User: The target is a bacterial acylphosphatase: MKRFRCYFSGRVQGVGFRFYVERAALGFPGLTGFVRNLADGRVEVVAEAEGPVLDAFLEALRGGDLGRNVRRLEVLEEKATGAFADFRITF

The starting binder is a nanobody: QVQLQESGGGLVQAGGSLRLSCAASGSIFGILYMGWYRQAPGKQRELVAAINDNGFEAYANSVKGRFTISRDNAANTVYLQMNSLKPEDTAVYYCNVKVLGEGGDAQNYWGQGTQVTVSS

Predicted starting complex, target first:
């Protein structure tokens, strides 16, 4: 079990990107966390799952319909805490 | 209201191969993912491999390069091809399917489990 904190830069706000992330998360076993817009124009995703599942999730986000909107993705690994019951859009 | 039929387990010598299959039937309005977990005696159940509705695959590091997950969407069936089997692969293997119900809610289903035993 790992936690990734991800920052997406590009055309990622006002284009349905948070819903795109939320829908993608449904297709990954044991994936929990949140997605939100940041005031600086980035989107933050915090996700907890097994490492291989997190890797596949990020590949899906980059390769899907809105993946071409992403100019930069920063990923920080953190200690997983089991803090989340599901994956949600938050504010 | 969803039934899972597992098959393909058994006893095999180290270095051998097995193919697991799991067919989902019943009230299915969409499959979000299908996959396999395993549980060895005295251990927690662990993810082995999964494949989702967009074809993305995840594998446990211990099985990468040896196991291949695939599915037949028309048959709602997932397969696990297990090659180069090792004694540490010995476990009960459980099919896991996450589906959308008629009301749009997501539900997990688990198979009864099939024993895989790899002798040295």
């Amino acid at each position: 079990m790992k936690r990734f904190r991800c920052y997406f830069s590009g055309r990622v706000q006002g284009v349905g990107f948070r819903f795109y992330v939320e829908r993608a998360a449904l297709g990954f076993p044991g994936l929990t966390g949140f997605v939100r817009n940041l005031a600086d124009g980035r989107v933050e995703v915090v996700a907890e799952a097994e490492g291989p599942v997190l890797d596949a999730f990020l590949e899906a986000l980059r390769g899907g319909d809105l993946g071409r909107n992403v100019r930069r993705l920063e990923v920080l690994e953190e200690k997983a805490t089991g803090a989340f019951a599901d994956f949600r859009i938050t504010f | 209201q969803v039934q899972l039929q597992e098959s393909g387990g058994g006893l095999v010598q180290a270095g051998g191969s097995l193919r697991l299959s799991c067919a989902a039937s019943g009230s299915i309005f969409g499959i979000l993912y299908m996959g396999w977990y395993r549980q060895a005696p005295g251990k927690q159940r662990e993810l082995v491999a999964a494949i989702n509705d967009n074809g993305f695959e995840a594998y446990a590091n211990s099985v990468k390069g040896r196991f291949t997950i695939s599915r037949d969407n028309a048959a709602n069936t997932v397969y696990l091809q297990m090659n180069s089997l090792k004694p540490e692969d010995t476990a009960v293997y459980y099919c896991n399917v996450k589906v959308l119900g008629e009301g749009g809610d997501a539900q997990n289903y688990w198979g009864q489990g099939t024993q895989v035993t790899v002798s040295s």

Where do they meet?

Expert: At the target's Gly27, Phe28 and Pro29, where a helix runs into a loop, and on neighboring helical surfaces. Binder Tyr33 in CDR1 covers all three, while CDR2 adds packing, a hydrogen bond and a salt bridge from Asp53 to target Arg23. Numbering is sequential along each chain, not an antibody scheme. All structures and binding effects here are computed rather than measured, and may be mistaken.

User: With that binder as the reference, what about changing its Asn52 to Tyr and Ala58 to Ile?

Expert: Asn52 hydrogen-bonds to the target's Gly27 backbone, and Ala58 rests against target Pro52 and Val53. The variant ranks far worse. No reliable pose emerges, perhaps because tyrosine cannot reproduce that short-range bond.

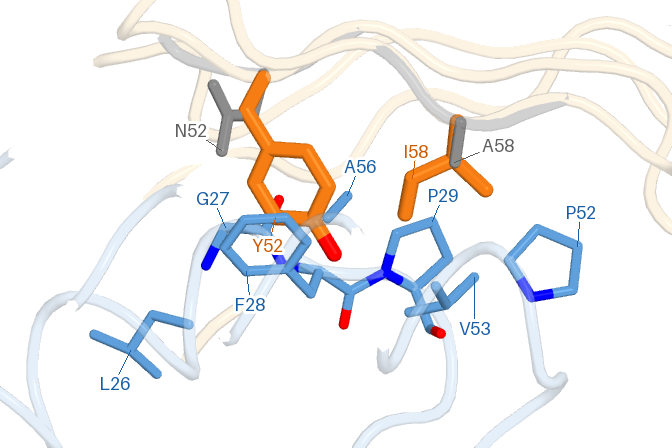
Asn52 to Tyr and Ala58 to Ile overlaid on the reference pose, with old side chains gray, new ones orange and target residues, including Gly27 and Val53, blue. Only one of the repeated predictions is pictured each time, with dashes for its possible hydrogen bonds; the text follows the consensus of the predictions, so the two can differ.

User: Tyr33 to Met and Glu57 to Val?

Expert: Tyr33 spans target Gly27 to Pro29, while Glu57 in CDR2 grazes target Ala56. This pair is computed to be highly unfavorable. The binder's placement becomes uncertain; flexible methionine may be a poor substitute for a flat ring.

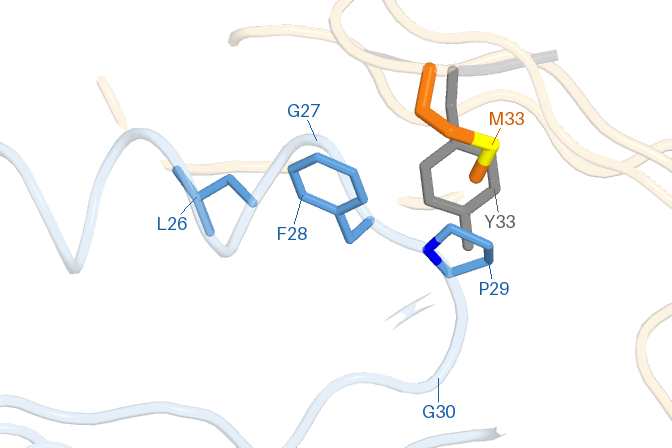
Tyr33 to Met beside target Leu26 through Gly30.

User: How about Leu32 to Asp and Tyr59 to Val?

Expert: Leu32 in CDR1 brushes target Arg23, Leu26 and Gly27, and Tyr59 in CDR2 skims target Pro52. The variant is inferior by the score. Of those light contacts only the one with Arg23 goes, and binder Lys98 gains a hydrogen bond to the target's Leu26 backbone. A charge beside that leucine may be costly, but the contacts give no clear explanation.

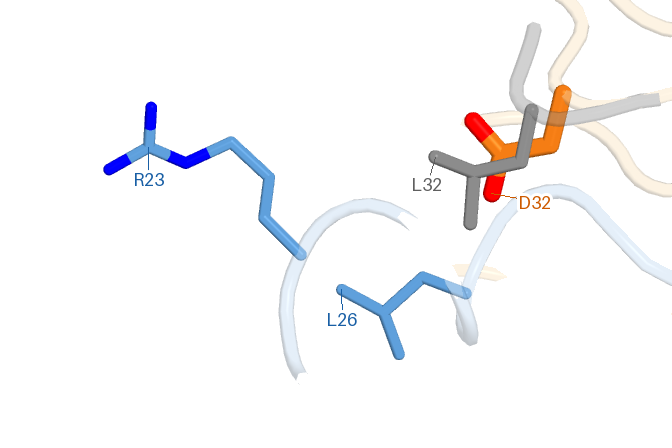
Leu32 to Asp near target Arg23 and Leu26.

User: Tyr33 to Asn with Glu57 to Tyr?

Expert: Tyr33 lies over target Gly27 to Pro29, and Glu57 just reaches target Ala56. These changes are expected to hurt badly. No dependable complex is predicted, possibly because small, polar asparagine leaves that patch uncovered.

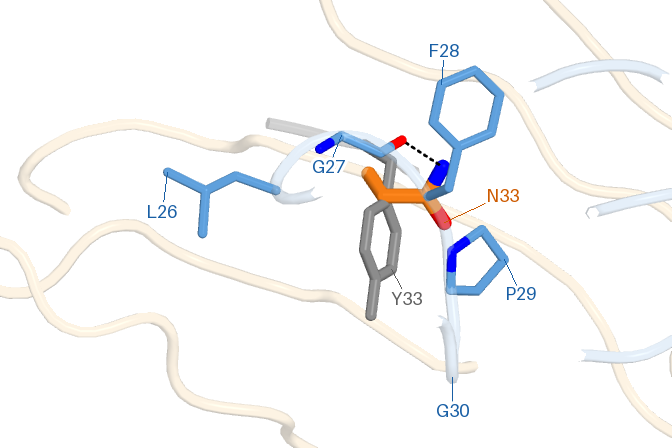
Tyr33 to Asn beside target Leu26 through Gly30.

User: Tyr33 to Lys and Phe56 to Asp?

Expert: Both rings contact target Phe28. Tyr33 also meets its two neighbors, and Phe56 in CDR2 meets target Glu59 and Ala60. The result ranks much worse. It has no settled pose, plausibly because two charges now face a largely nonpolar surface.

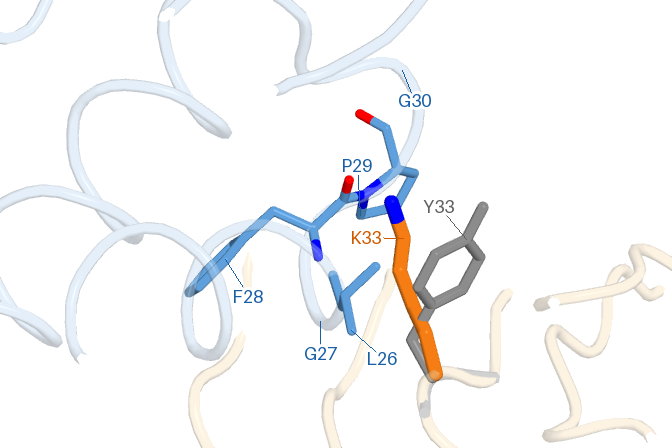
Tyr33 to Lys overlaid on the reference pose, by target Leu26 through Gly30.

User: What of Leu32 to Ile and Tyr33 to Arg?

Expert: Leu32 lightly touches target Arg23, Leu26 and Gly27, while Tyr33 covers target Gly27 to Pro29. By the score, this is greatly inferior. The binder cannot be placed reliably, and losing the ring seems a likelier cause than the conservative leucine swap.

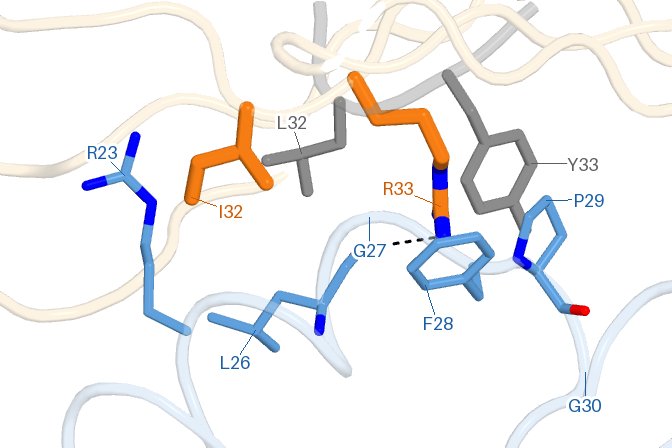
Leu32 to Ile and Tyr33 to Arg near target Arg23 and Leu26 through Gly30.

User: Phe56 to Thr and Lys98 to Arg?

Expert: Phe56 sits against target Phe28, Glu59 and Ala60, and Lys98 in CDR3 grazes target Leu26. This variant ranks better and becomes the reference. Thr56 keeps only the Phe28 contact, Arg98 hydrogen-bonds to the target's Leu26 backbone, and framework Tyr37 now meets target Pro29. Arginine's reach may suit that backbone carbonyl, though neither change is tested alone.

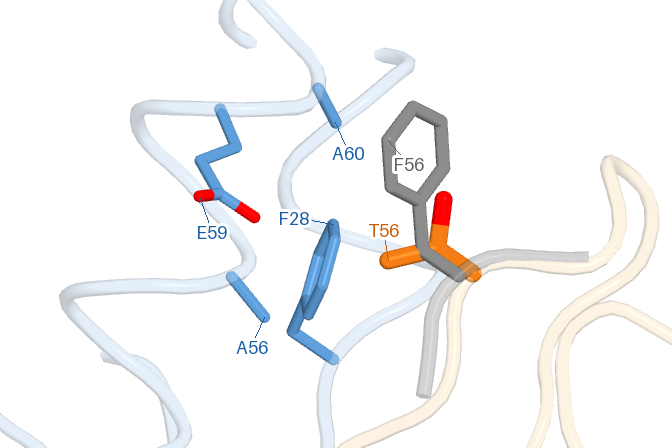
Phe56 to Thr with target Phe28, Ala56, Glu59 and Ala60.

User: Leu32 to Phe and Asn54 to Leu?

Expert: Leu32 now rests on target Leu26, while Asn54 in CDR2 has no lasting contact. The combination is computed to be strongly unfavorable. No convincing pose appears; a ring at position 32 may be too bulky.

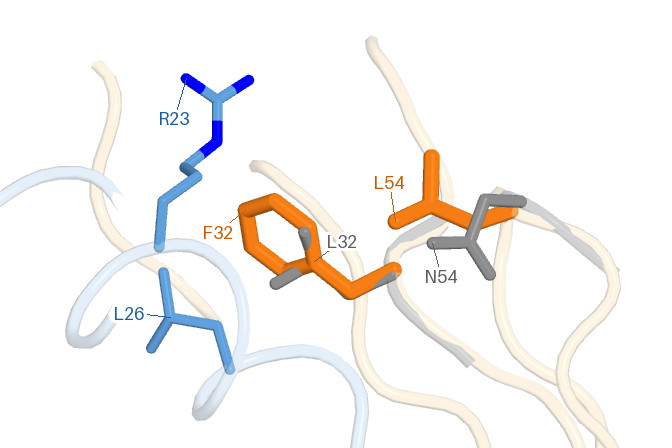
Leu32 to Phe and Asn54 to Leu overlaid on the reference pose, near target Arg23 and Leu26.

User: And Asn52 to Thr with Tyr59 to Arg?

Expert: Asn52 bonds to the target's Gly27 backbone, and Tyr59 brushes target Pro52. Together they are expected to hurt considerably when changed this way. The pose is unresolved, perhaps because threonine is too short to replace the amide's hydrogen bond.

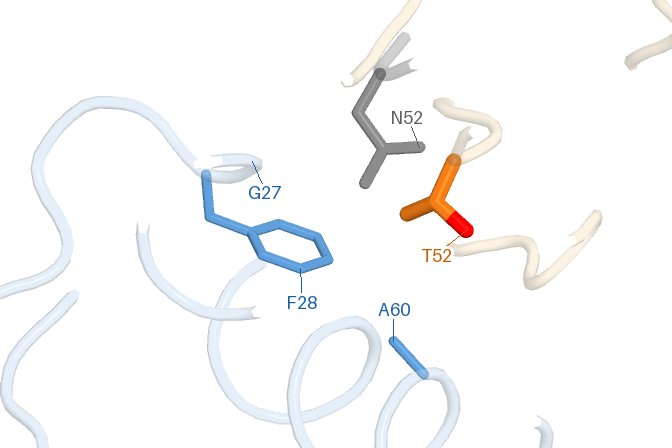
Asn52 to Thr with target Gly27, Phe28 and Ala60.

User: Thr56 to Leu and Arg98 to Val?

Expert: Thr56 leans on target Phe28, and Arg98 bonds to the target's Leu26 backbone. This ranks far worse. There is no trustworthy pose, and valine's inability to make that bond may contribute.

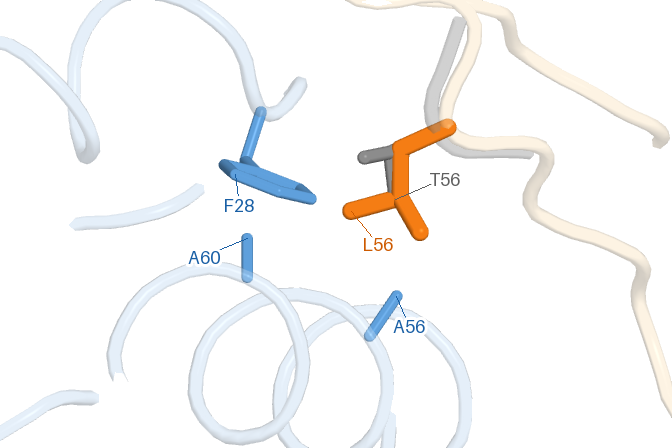
Thr56 to Leu overlaid on the reference pose, by target Phe28, Ala56 and Ala60.

User: Tyr59 to Ser and Ala106 to Tyr?

Expert: Tyr59 skims target Pro52, and Ala106 in CDR3 skims target Leu26. The variant ranks about level, so the reference stays. Ser59 keeps the light contact and Tyr106 settles against Leu26, suggesting that extra packing at this edge adds little.

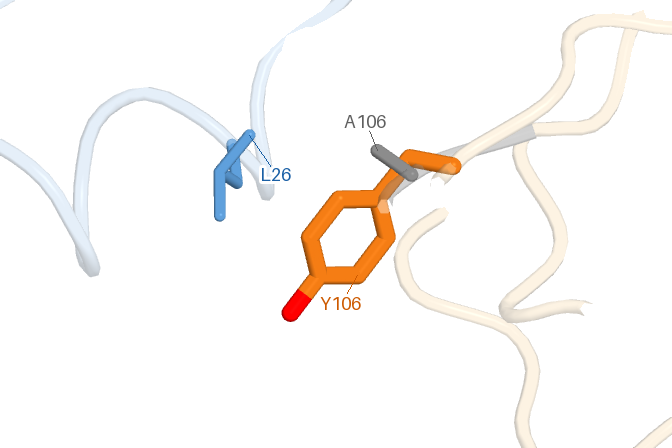
Ala106 to Tyr beside target Leu26.

User: How about Tyr33 to Arg and Asn52 to Asp?

Expert: Tyr33 covers target Gly27 to Pro29, and Asn52 bonds to that glycine's backbone. The pair is far inferior by the score. No clear pose remains. The ring is gone, and aspartate lacks the amide hydrogen that probably makes the bond.

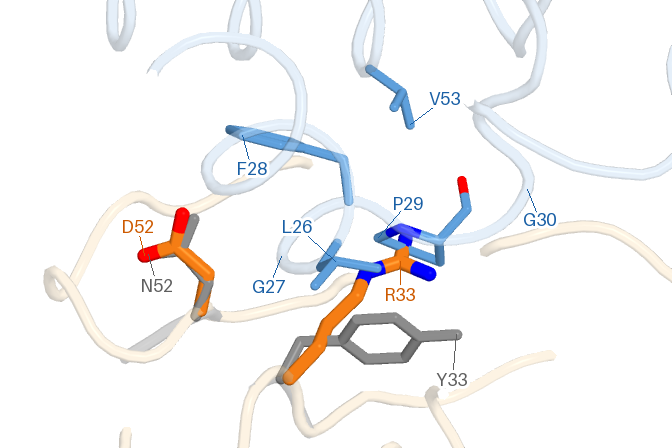
Tyr33 to Arg and Asn52 to Asp overlaid on the reference pose, by target Leu26 through Gly30 and Val53.

User: Thr56 to Ile and Arg98 to Lys?

Expert: Thr56 touches target Phe28, and Arg98 bonds to the target's Leu26 backbone. This is computed to be very unfavorable. Ile56 reaches target Phe28 and Ala60, but Lys98 only grazes Leu26. The lost hydrogen bond may outweigh the added packing.

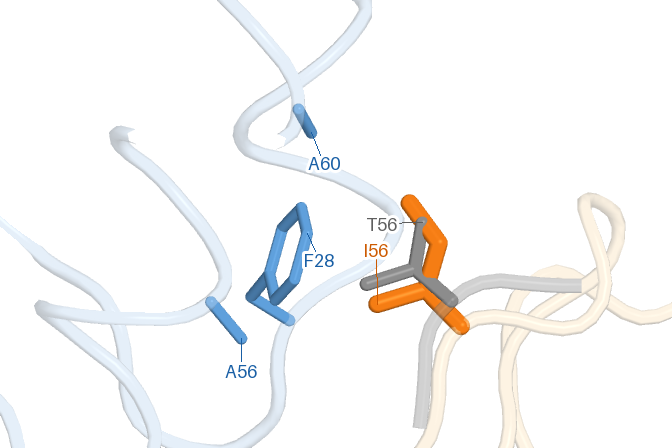
Thr56 to Ile with target Phe28, Ala56 and Ala60.

User: Asp53 to Phe and Ala58 to Ile?

Expert: In this reference Asp53 has no stable partner, and Ala58 touches target Val53. The changes are expected to help, and both carry into a new reference. Phe53 lies on target Gly27, while Ile58 fits among target Phe28, Pro52, Val53 and Ala56, probably burying more nonpolar surface. That also points to Tyr52 as the trouble in the earlier Ile58 variant.

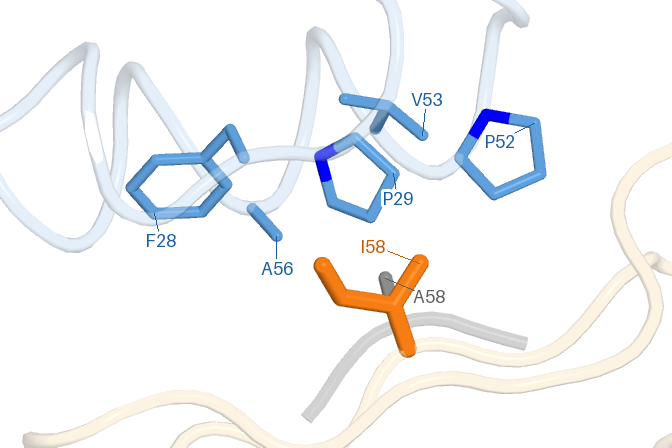
Ala58 to Ile among target Phe28, Pro29, Pro52, Val53 and Ala56.

User: Leu32 to Arg and Tyr33 to Arg?

Expert: Leu32 rests on target Leu26, and Tyr33 on target Gly27 to Pro29. The variant ranks much worse. Its placement is uncertain, likely because adjacent positive charges suit this nonpolar stretch poorly.

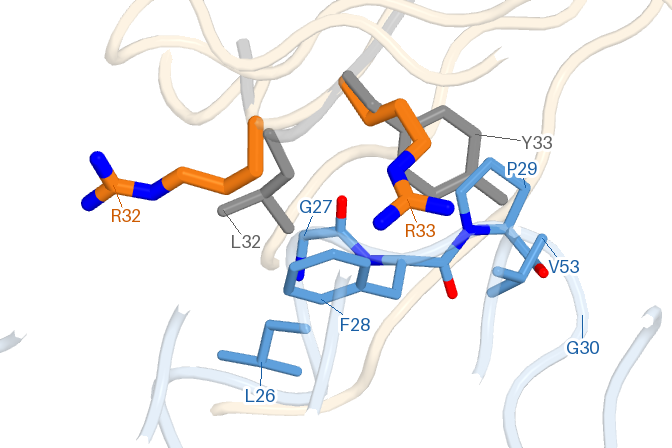
Leu32 to Arg and Tyr33 to Arg overlaid on the reference pose, by target Leu26 through Gly30 and Val53.

User: Ala50 to Ile and Ile58 to Phe?

Expert: Ala50 in CDR2 contacts target Pro29, and Ile58 contacts target Phe28, Pro52, Val53 and Ala56. The score puts this variant far below the reference. Ile50 still meets Pro29, Phe58 trades target Pro52 for Pro29, and binder Asn52 loses its packing against target Gly27. The added bulk may push CDR2 out of place.

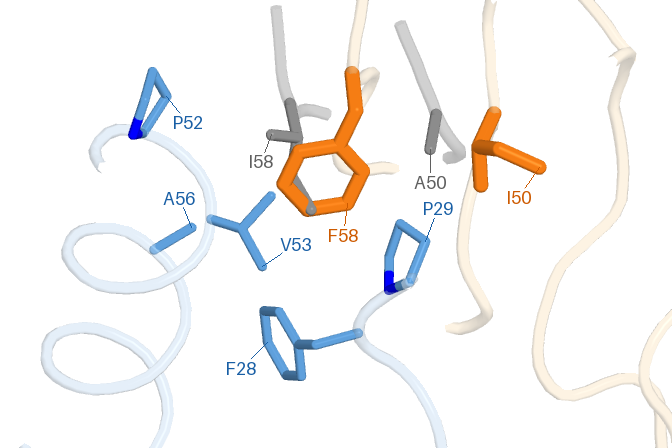
Ala50 to Ile and Ile58 to Phe with target Phe28, Pro29, Pro52, Val53 and Ala56.

User: Tyr33 to Phe and Asn54 to Leu?

Expert: Tyr33 covers target Gly27 to Pro29, while Asn54 makes no consistent contact. This variant is superior by the score and becomes the reference. Phe33 keeps the same partners, Leu54 reaches target Ala24, and binder Phe53 gains target Arg23. The ring apparently suffices without its hydroxyl, and wider coverage of the helix may explain the gain.

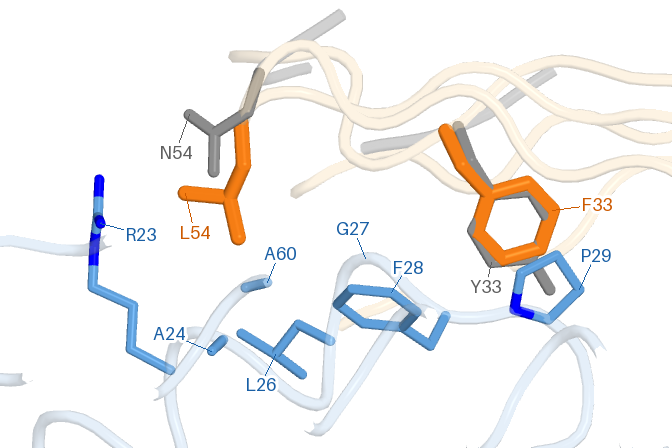
Tyr33 to Phe and Asn54 to Leu near target Arg23, Ala24 and Leu26 through Pro29.

User: Phe33 to Tyr and Ala106 to Ile?

Expert: Phe33 spans target Gly27 to Pro29, and Ala106 brushes target Leu26. The pair is computed to be roughly neutral, so the reference stands. Tyr33 makes the same contacts, Ile106 finds no steady partner, and binder Ile58 loses target Pro52 and Ala56. Either ring seems acceptable, hinting that Leu54 matters more in the preceding gain.

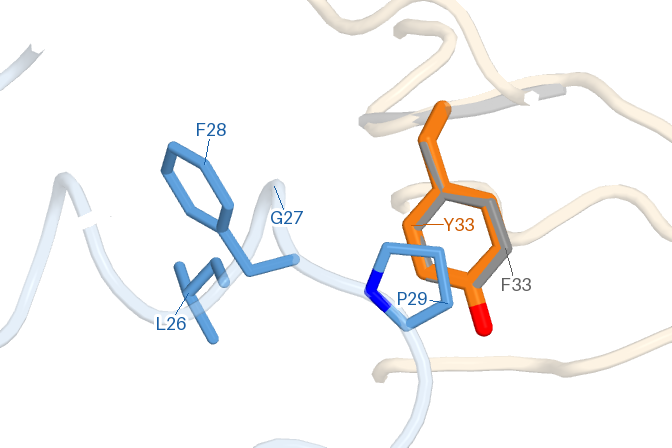
Phe33 to Tyr beside target Leu26 through Pro29.

User: Which design is best overall?

Expert: The current reference: QVQLQESGGGLVQAGGSLRLSCAASGSIFGILFMGWYRQAPGKQRELVAAINFLGTEIYANSVKGRFTISRDNAANTVYLQMNSLKPEDTAVYYCNVRVLGEGGDAQNYWGQGTQVTVSS

It carries Tyr33 to Phe, Asp53 to Phe, Asn54 to Leu, Phe56 to Thr, Ala58 to Ile and Lys98 to Arg. It ranks far better than the start, with a confidently predicted interface.

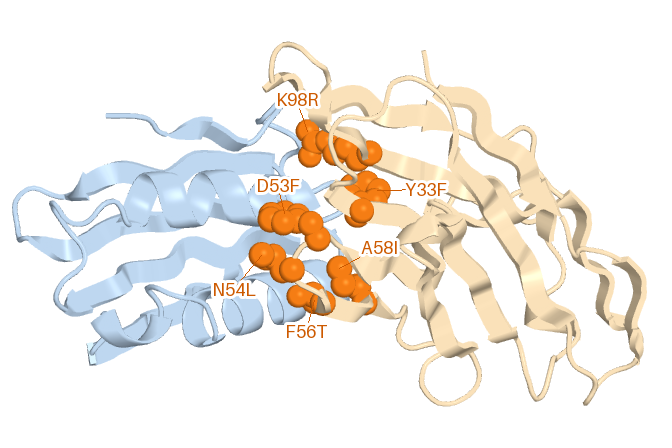
The final complex, with the target pale blue, the binder pale orange and side chains that differ from the start as orange spheres.

User: What does this target want from a binder?

Expert: The predictions favor nonpolar cover over target Gly27, Phe28 and Pro29, together with hydrogen bonds to the target's backbone. On the binder, that means Phe or Tyr at 33, Asn52 bonding to target Gly27, and Arg98 bonding to target Leu26. Around these, they favor Ile58 against the patch by target Val53, Thr56 beside target Phe28, and Leu32, Phe53 and Leu54 along the helix from target Arg23 to Gly27. The binder's small Ala50 joins framework Tyr37 and Leu47 around target Pro29, while positions 59 and 106 appear to offer little.

They disfavor losing the ring at binder position 33, replacing Asn52 or Arg98, putting charges at 32 or 56, and adding too much bulk at 32, 50 or 58. Because the changes come in pairs, each single-position preference remains an inference.